Designing a minibinder for an Rrf2 family regulator

The target is an Rrf2 family transcriptional regulator from the Patescibacteria group, possibly just one domain of it.

Target sequence: MKFSTKTTYGLRAMIKLAKNRGEDSVSLTTIAKDEKISAKYLERLFSKLKKNGLVTAEKGAAGGYRISREADKITVFDIIKSLEGKMTPFHCLDEDGKIYCAVKCDCGVVAVLGKVQAAVNETLKNIKLSELI

Starting binder: SEEEDAIIDRQVDMFDDIIDALREQGQFERAEAIIRRKDAFFELGDAEMLAQYPDLLALYEEVMNQ

All structures and binding outcomes here are computed predictions, and none has been measured.

How do the binder mutations D9E and F42W affect the bound state?

Result: It is predicted to be destabilised. Originally, binder D9 forms a salt bridge with target K48, and F42 rests against target T5, Y9, S38 and Y41. This candidate has no reliable pose to show which larger side chain is responsible. The starting binder remains the template, meaning the best design so far.

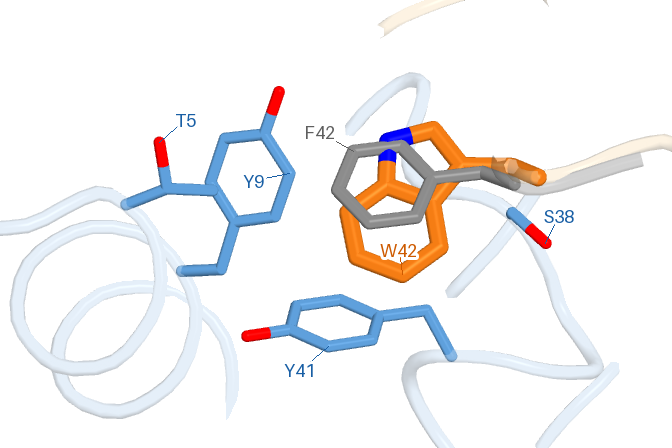
F42W overlaid on the template's pose near target T5, Y9, S38 and Y41, with the old side chain gray, the new one orange and target residues blue. Only one of the repeated predictions is pictured each time, with dashes for its possible hydrogen bonds; the description keeps to bonds found in a majority of the models.

Do D9Q, D16M and E43Y strengthen, weaken or preserve binding?

Result: They weaken it greatly, by this estimate. Binder D16 hydrogen bonds to target T5, including its backbone, while E43 only grazes target S38. The new pose is uncertain, but methionine is a poor hydrogen bond partner and may leave target T5 unsatisfied.

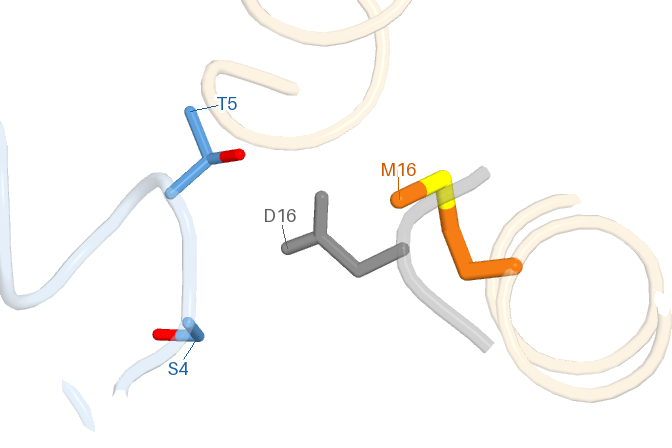
D16M overlaid on the template's pose, beside target S4 and T5.

Up, down or flat: where does binding go with D9S, D13E and F42L?

Result: Roughly flat, as modelled, so the template stays. Positions 9 and 13 lose their salt bridges, though S9 hydrogen bonds to target K6. L42 touches less than phenylalanine did, but keeps the packing against target Y41 and the backbone hydrogen bond to target S38. Binder E43 also settles against that serine, perhaps offsetting the losses.

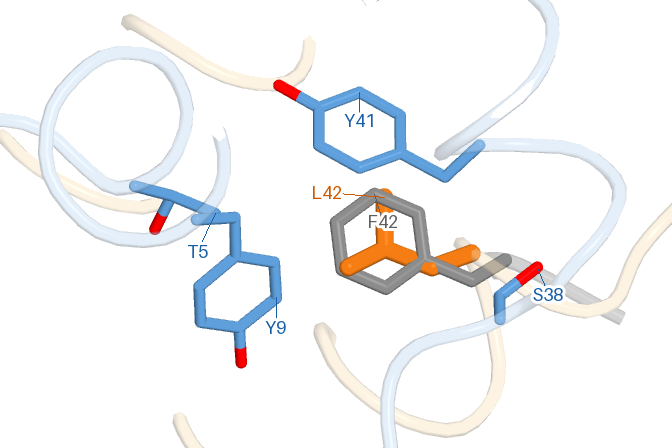
F42L among target T5, Y9, S38 and Y41.

What do D16Y, F42N and G45D do to the bound state?

Result: It is computed to be less stable. The mutations replace the aspartate that bonds to target T5, the ring against target Y41 and a loop glycine near target K40. Polar asparagine may suit that aromatic patch poorly, though there is no dependable pose to check.

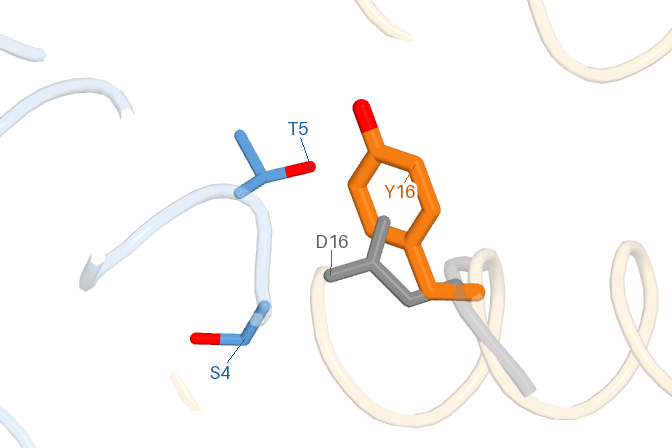
D16Y placed on the template's pose, near target S4 and T5.

Is binding strengthened, weakened or preserved by V12F and F42M?

Result: About preserved, by this prediction, and neither mutation is kept. Both positions lose target T5 but still touch target Y41, and binder D9 gains salt bridges to target K6 and R44 as D13 loses its own. Position 42 apparently can manage without a ring.

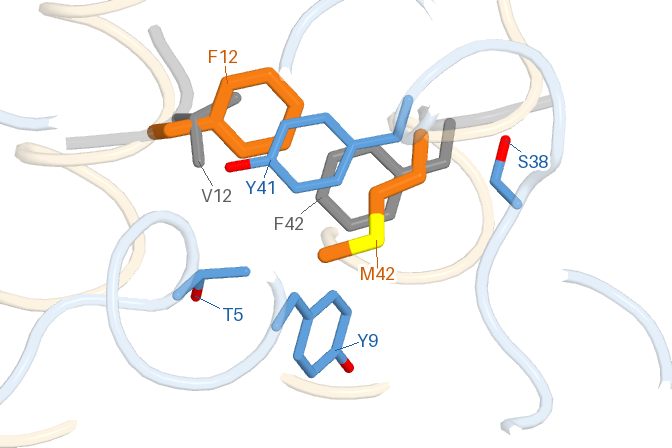
V12F and F42M with target T5, Y9, S38 and Y41.

Do F42Y and D46G send binding up or down, or leave it flat?

Result: Down, in the model. Tyrosine adds a hydroxyl at the aromatic patch, and glycine removes the third helix's salt bridge to target R44. Either could matter, and the binder cannot be placed with confidence.

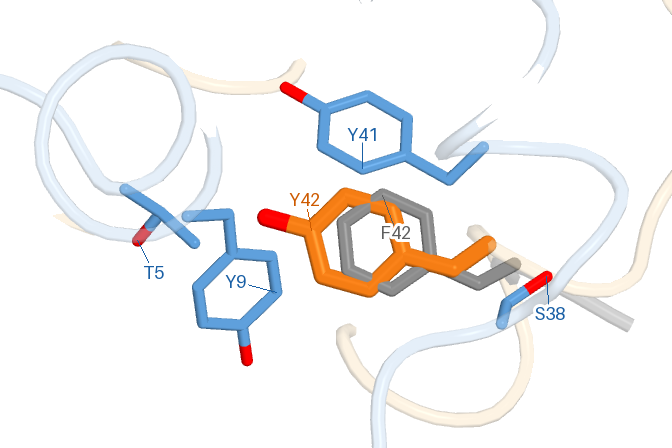
F42Y beside target T5, Y9, S38 and Y41.

How does the bound state respond to F42L and D46E?

Result: It is predicted to be greatly stabilised, and this candidate becomes the template. L42 retains contact with target S38 and Y41, and E46 keeps the salt bridge to target R44. Binder D9 takes over target K6 from D13, and E43 now leans on target S38. Leucine appeared earlier in a neutral candidate, so glutamate's longer reach may be helping, but neither mutation is tested alone.

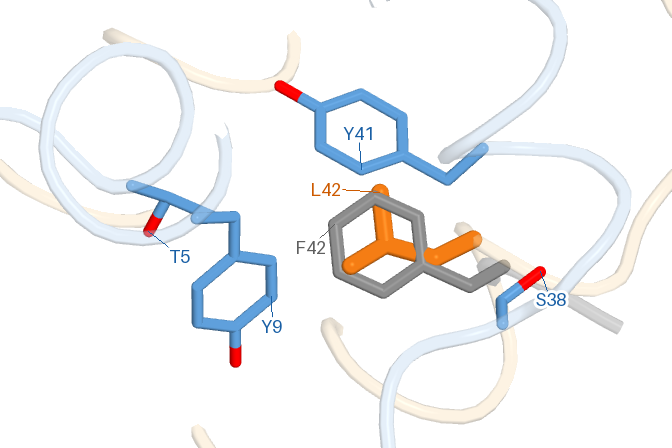
F42L with target T5, Y9, S38 and Y41.

Would E2L, D9Y and K38T strengthen, weaken or preserve binding?

Result: Weaken it sharply, by this estimate. In the template, E2 just brushes target K51, D9 pairs with target K6 and K48, and K38 hydrogen bonds to target T5. No trustworthy pose emerges. Bulky tyrosine may fit badly between the lysines, and threonine may be too short to replace binder K38.

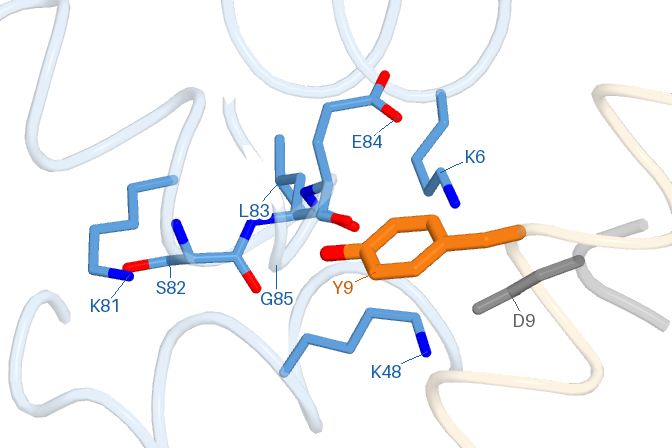
D9Y overlaid on the template's pose, with target K6, K48 and K81 through G85.

Up, down or flat for D17Y, D20Q and E46Y?

Result: Far down, as computed. Q20 still touches target K2 and Y46 lies against target R44, but both salt bridges are gone. Position 17 has no lasting contact before or after. This suggests that packing cannot replace charge at one or both of those basic residues.

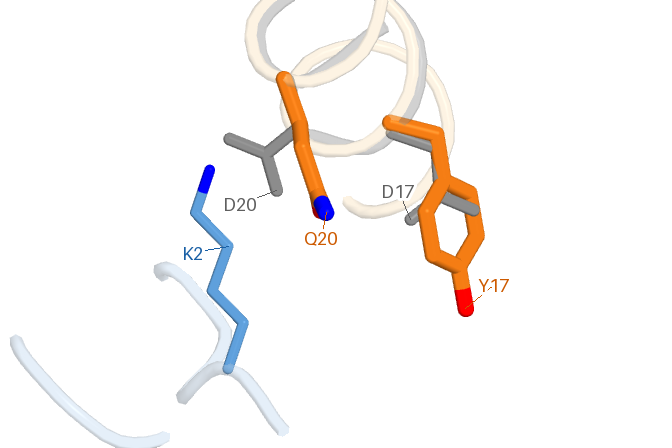
D20Q and D17Y with target K2.

What is the impact of V12M, L42I and L44P on the bound state?

Result: Strong destabilisation is predicted. Binder V12 and L42 both touch target Y41 in the template, while loop residue L44 skims target K40. The candidate's placement is unresolved. Reshaped side chains could disturb the packing, or proline could distort the loop.

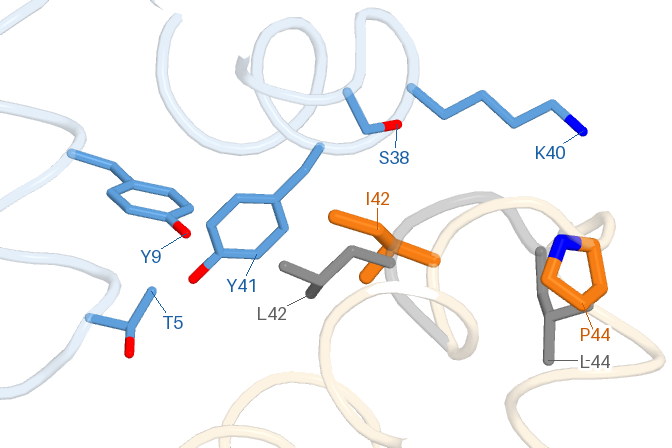
L42I and L44P near target T5, Y9, S38, K40 and Y41.

Do E2Q, L42F and E43A make binding stronger, weaker or no different?

Result: Much weaker, by this calculation. Binder E2 has little contact to lose, but E43 rests on target S38 and makes a backbone hydrogen bond to target K40. Without a credible pose, the cost of trimming it cannot be separated from that of restoring phenylalanine or removing a charge at position 2.

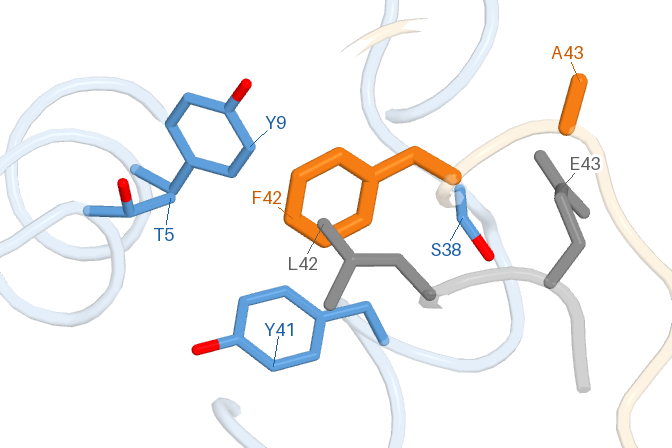
L42F and E43A beside target T5, Y9, S38 and Y41.

Is binding up, down or flat with D5E, D16T and D17H?

Result: Steeply down, in the prediction. The template's D5 pairs with target R44, and D16 bonds to target T5. The new contacts are uncertain, but this is another setback involving D16, which hints that its short carboxylate suits that site.

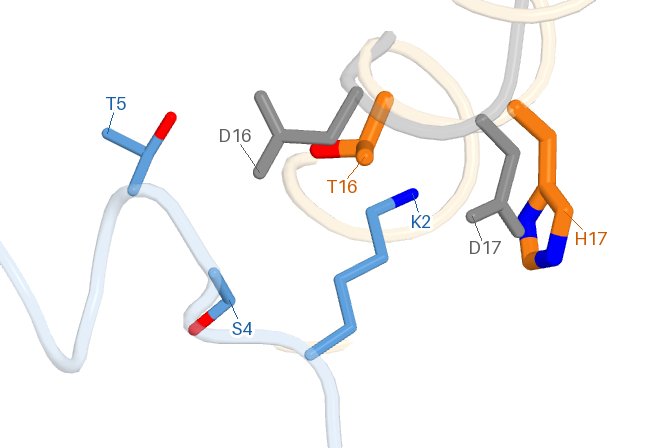
D16T and D17H placed on the template's pose, near target K2, S4 and T5.

How do D13N, Q25R and E29A change the bound state?

Result: It is stabilised in the model, and all three join the template. N13 only grazes target S4, as D13 did, and positions 25 and 29 make no persistent contact. Binder D9 gains packing against target K6, but the contacts explain little. In the starting design D13 sat near target E84, so removing its charge may ease repulsion.

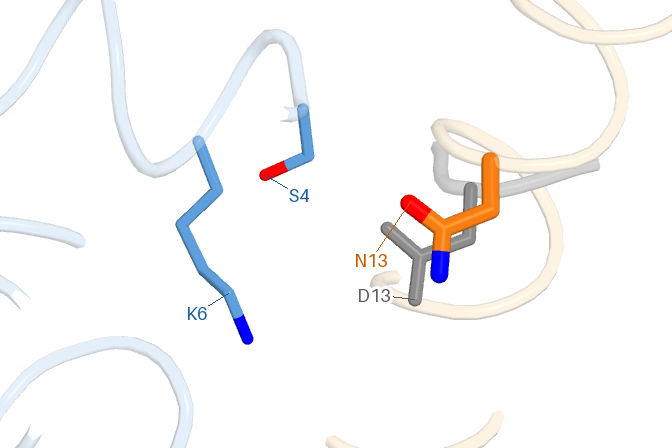
D13N with target S4 and K6.

Are D5S and E43D likely to strengthen, weaken or preserve binding?

Result: They weaken it greatly, by this estimate. Position 5 trades its salt bridge with target R44 for a hydrogen bond to target K48. D43 hydrogen bonds to target S38 instead of packing there, and has a backbone bond to target K40. The new bonds seem not to repay the lost charge pairing and packing.

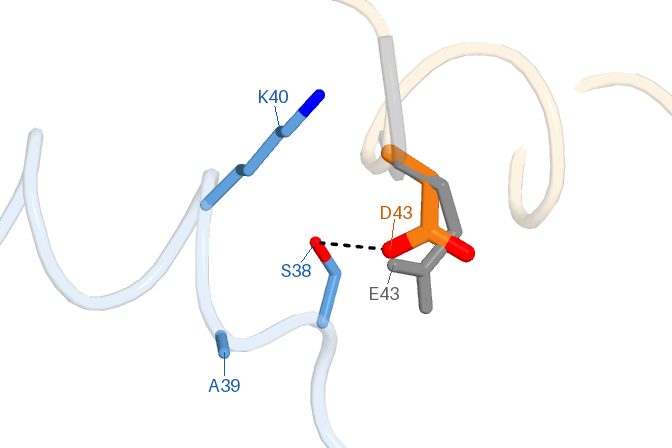
E43D beside target S38, A39 and K40.

Up, down or flat: what follows from D5W and I8D?

Result: Far down, as modelled. W5 spreads across target K6, Y41, R44, L45 and K48, and D8 forms a salt bridge with target R44, where isoleucine used to pack. Meanwhile, binder D9 loses its bridge to target K48. Tryptophan touches more residues, but the pair may disrupt a better arrangement of charges.

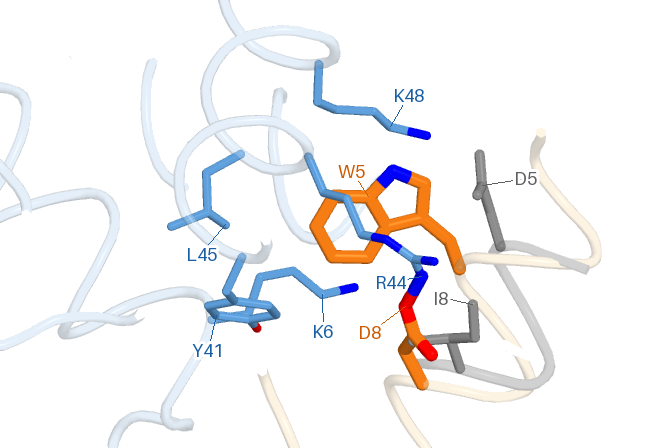
D5W and I8D among target K6, Y41, R44, L45 and K48.

What happens to the bound state with D5E, L42P and L44V?

Result: It is predicted to be heavily destabilised, with no settled pose. Proline could bend the end of the second helix, where L42 makes its backbone bond to target S38. However, D5E also appeared in an earlier setback and may contribute.

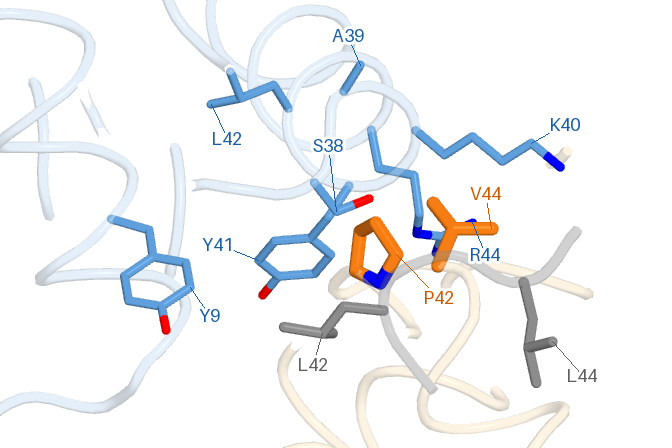
L42P and L44V overlaid on the template's pose, near target Y9, S38, K40, Y41 and R44.

Will K38R, D39E and L59E strengthen, weaken or preserve binding?

Result: Strengthen it, by this prediction, and all three are kept. R38 retains the hydrogen bond to target T5, packs against it and adds a bond to target Y9. E39 bonds to and rests on that tyrosine, which D39 hardly reached, and binder L42 now touches it too. E59 makes no stable contact, so the longer side chains around target Y9 are the likelier explanation.

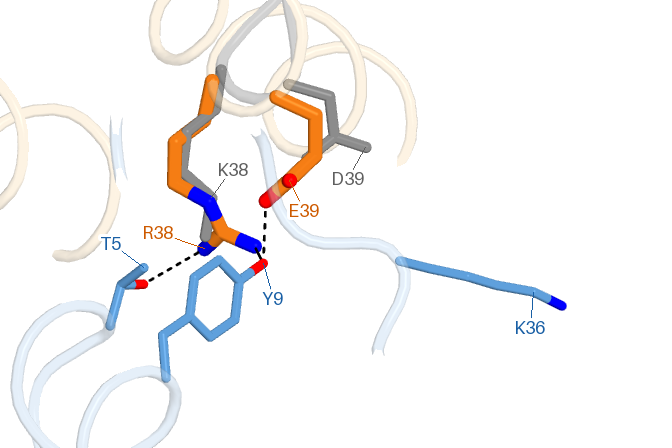
K38R and D39E with target T5, Y9 and K36.

This last candidate is the best overall, with a confidently modelled interface and far better predicted binding than the start. It carries D13N, Q25R, E29A, K38R, D39E, F42L, D46E and L59E.

Final binder: SEEEDAIIDRQVNMFDDIIDALRERGQFARAEAIIRRREAFLELGEAEMLAQYPDLLAEYEEVMNQ

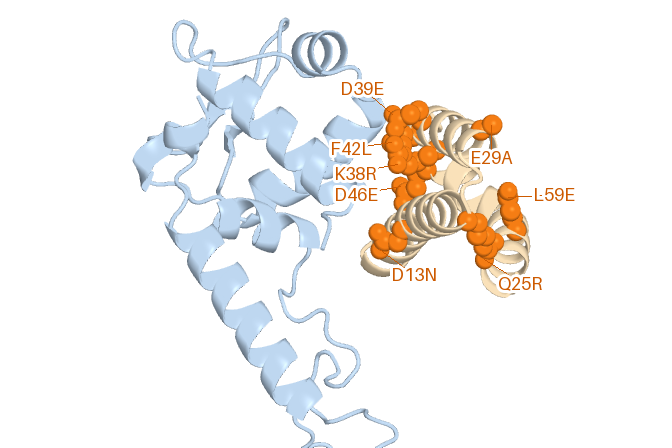
The final complex, with the target pale blue, the binder pale orange and side chains that differ from the start as orange spheres.

The predictions favor an acidic first helix facing this target's basic residues. Binder E2 pairs with target K51, D5 with target R44 and K48, D9 with target K6 and K48, and D20 with target K2. Between them, I8 packs against target R44, while V12 and the hydrogen bonding D16 hold target T5. An acid also seems preferred at binder position 46, although its salt bridge is not among the final contacts.

On the second helix, they favor long polar side chains, R38 and E39, around target Y9, with leucine at 42 against target Y9 and Y41 and glutamate at 43 against target S38. Candidates fare poorly when they replace binder D5 or D16, neutralise positions 20 and 46, or put proline at 42 or 44. Every candidate combines mutations, so these preferences for single positions remain inferences.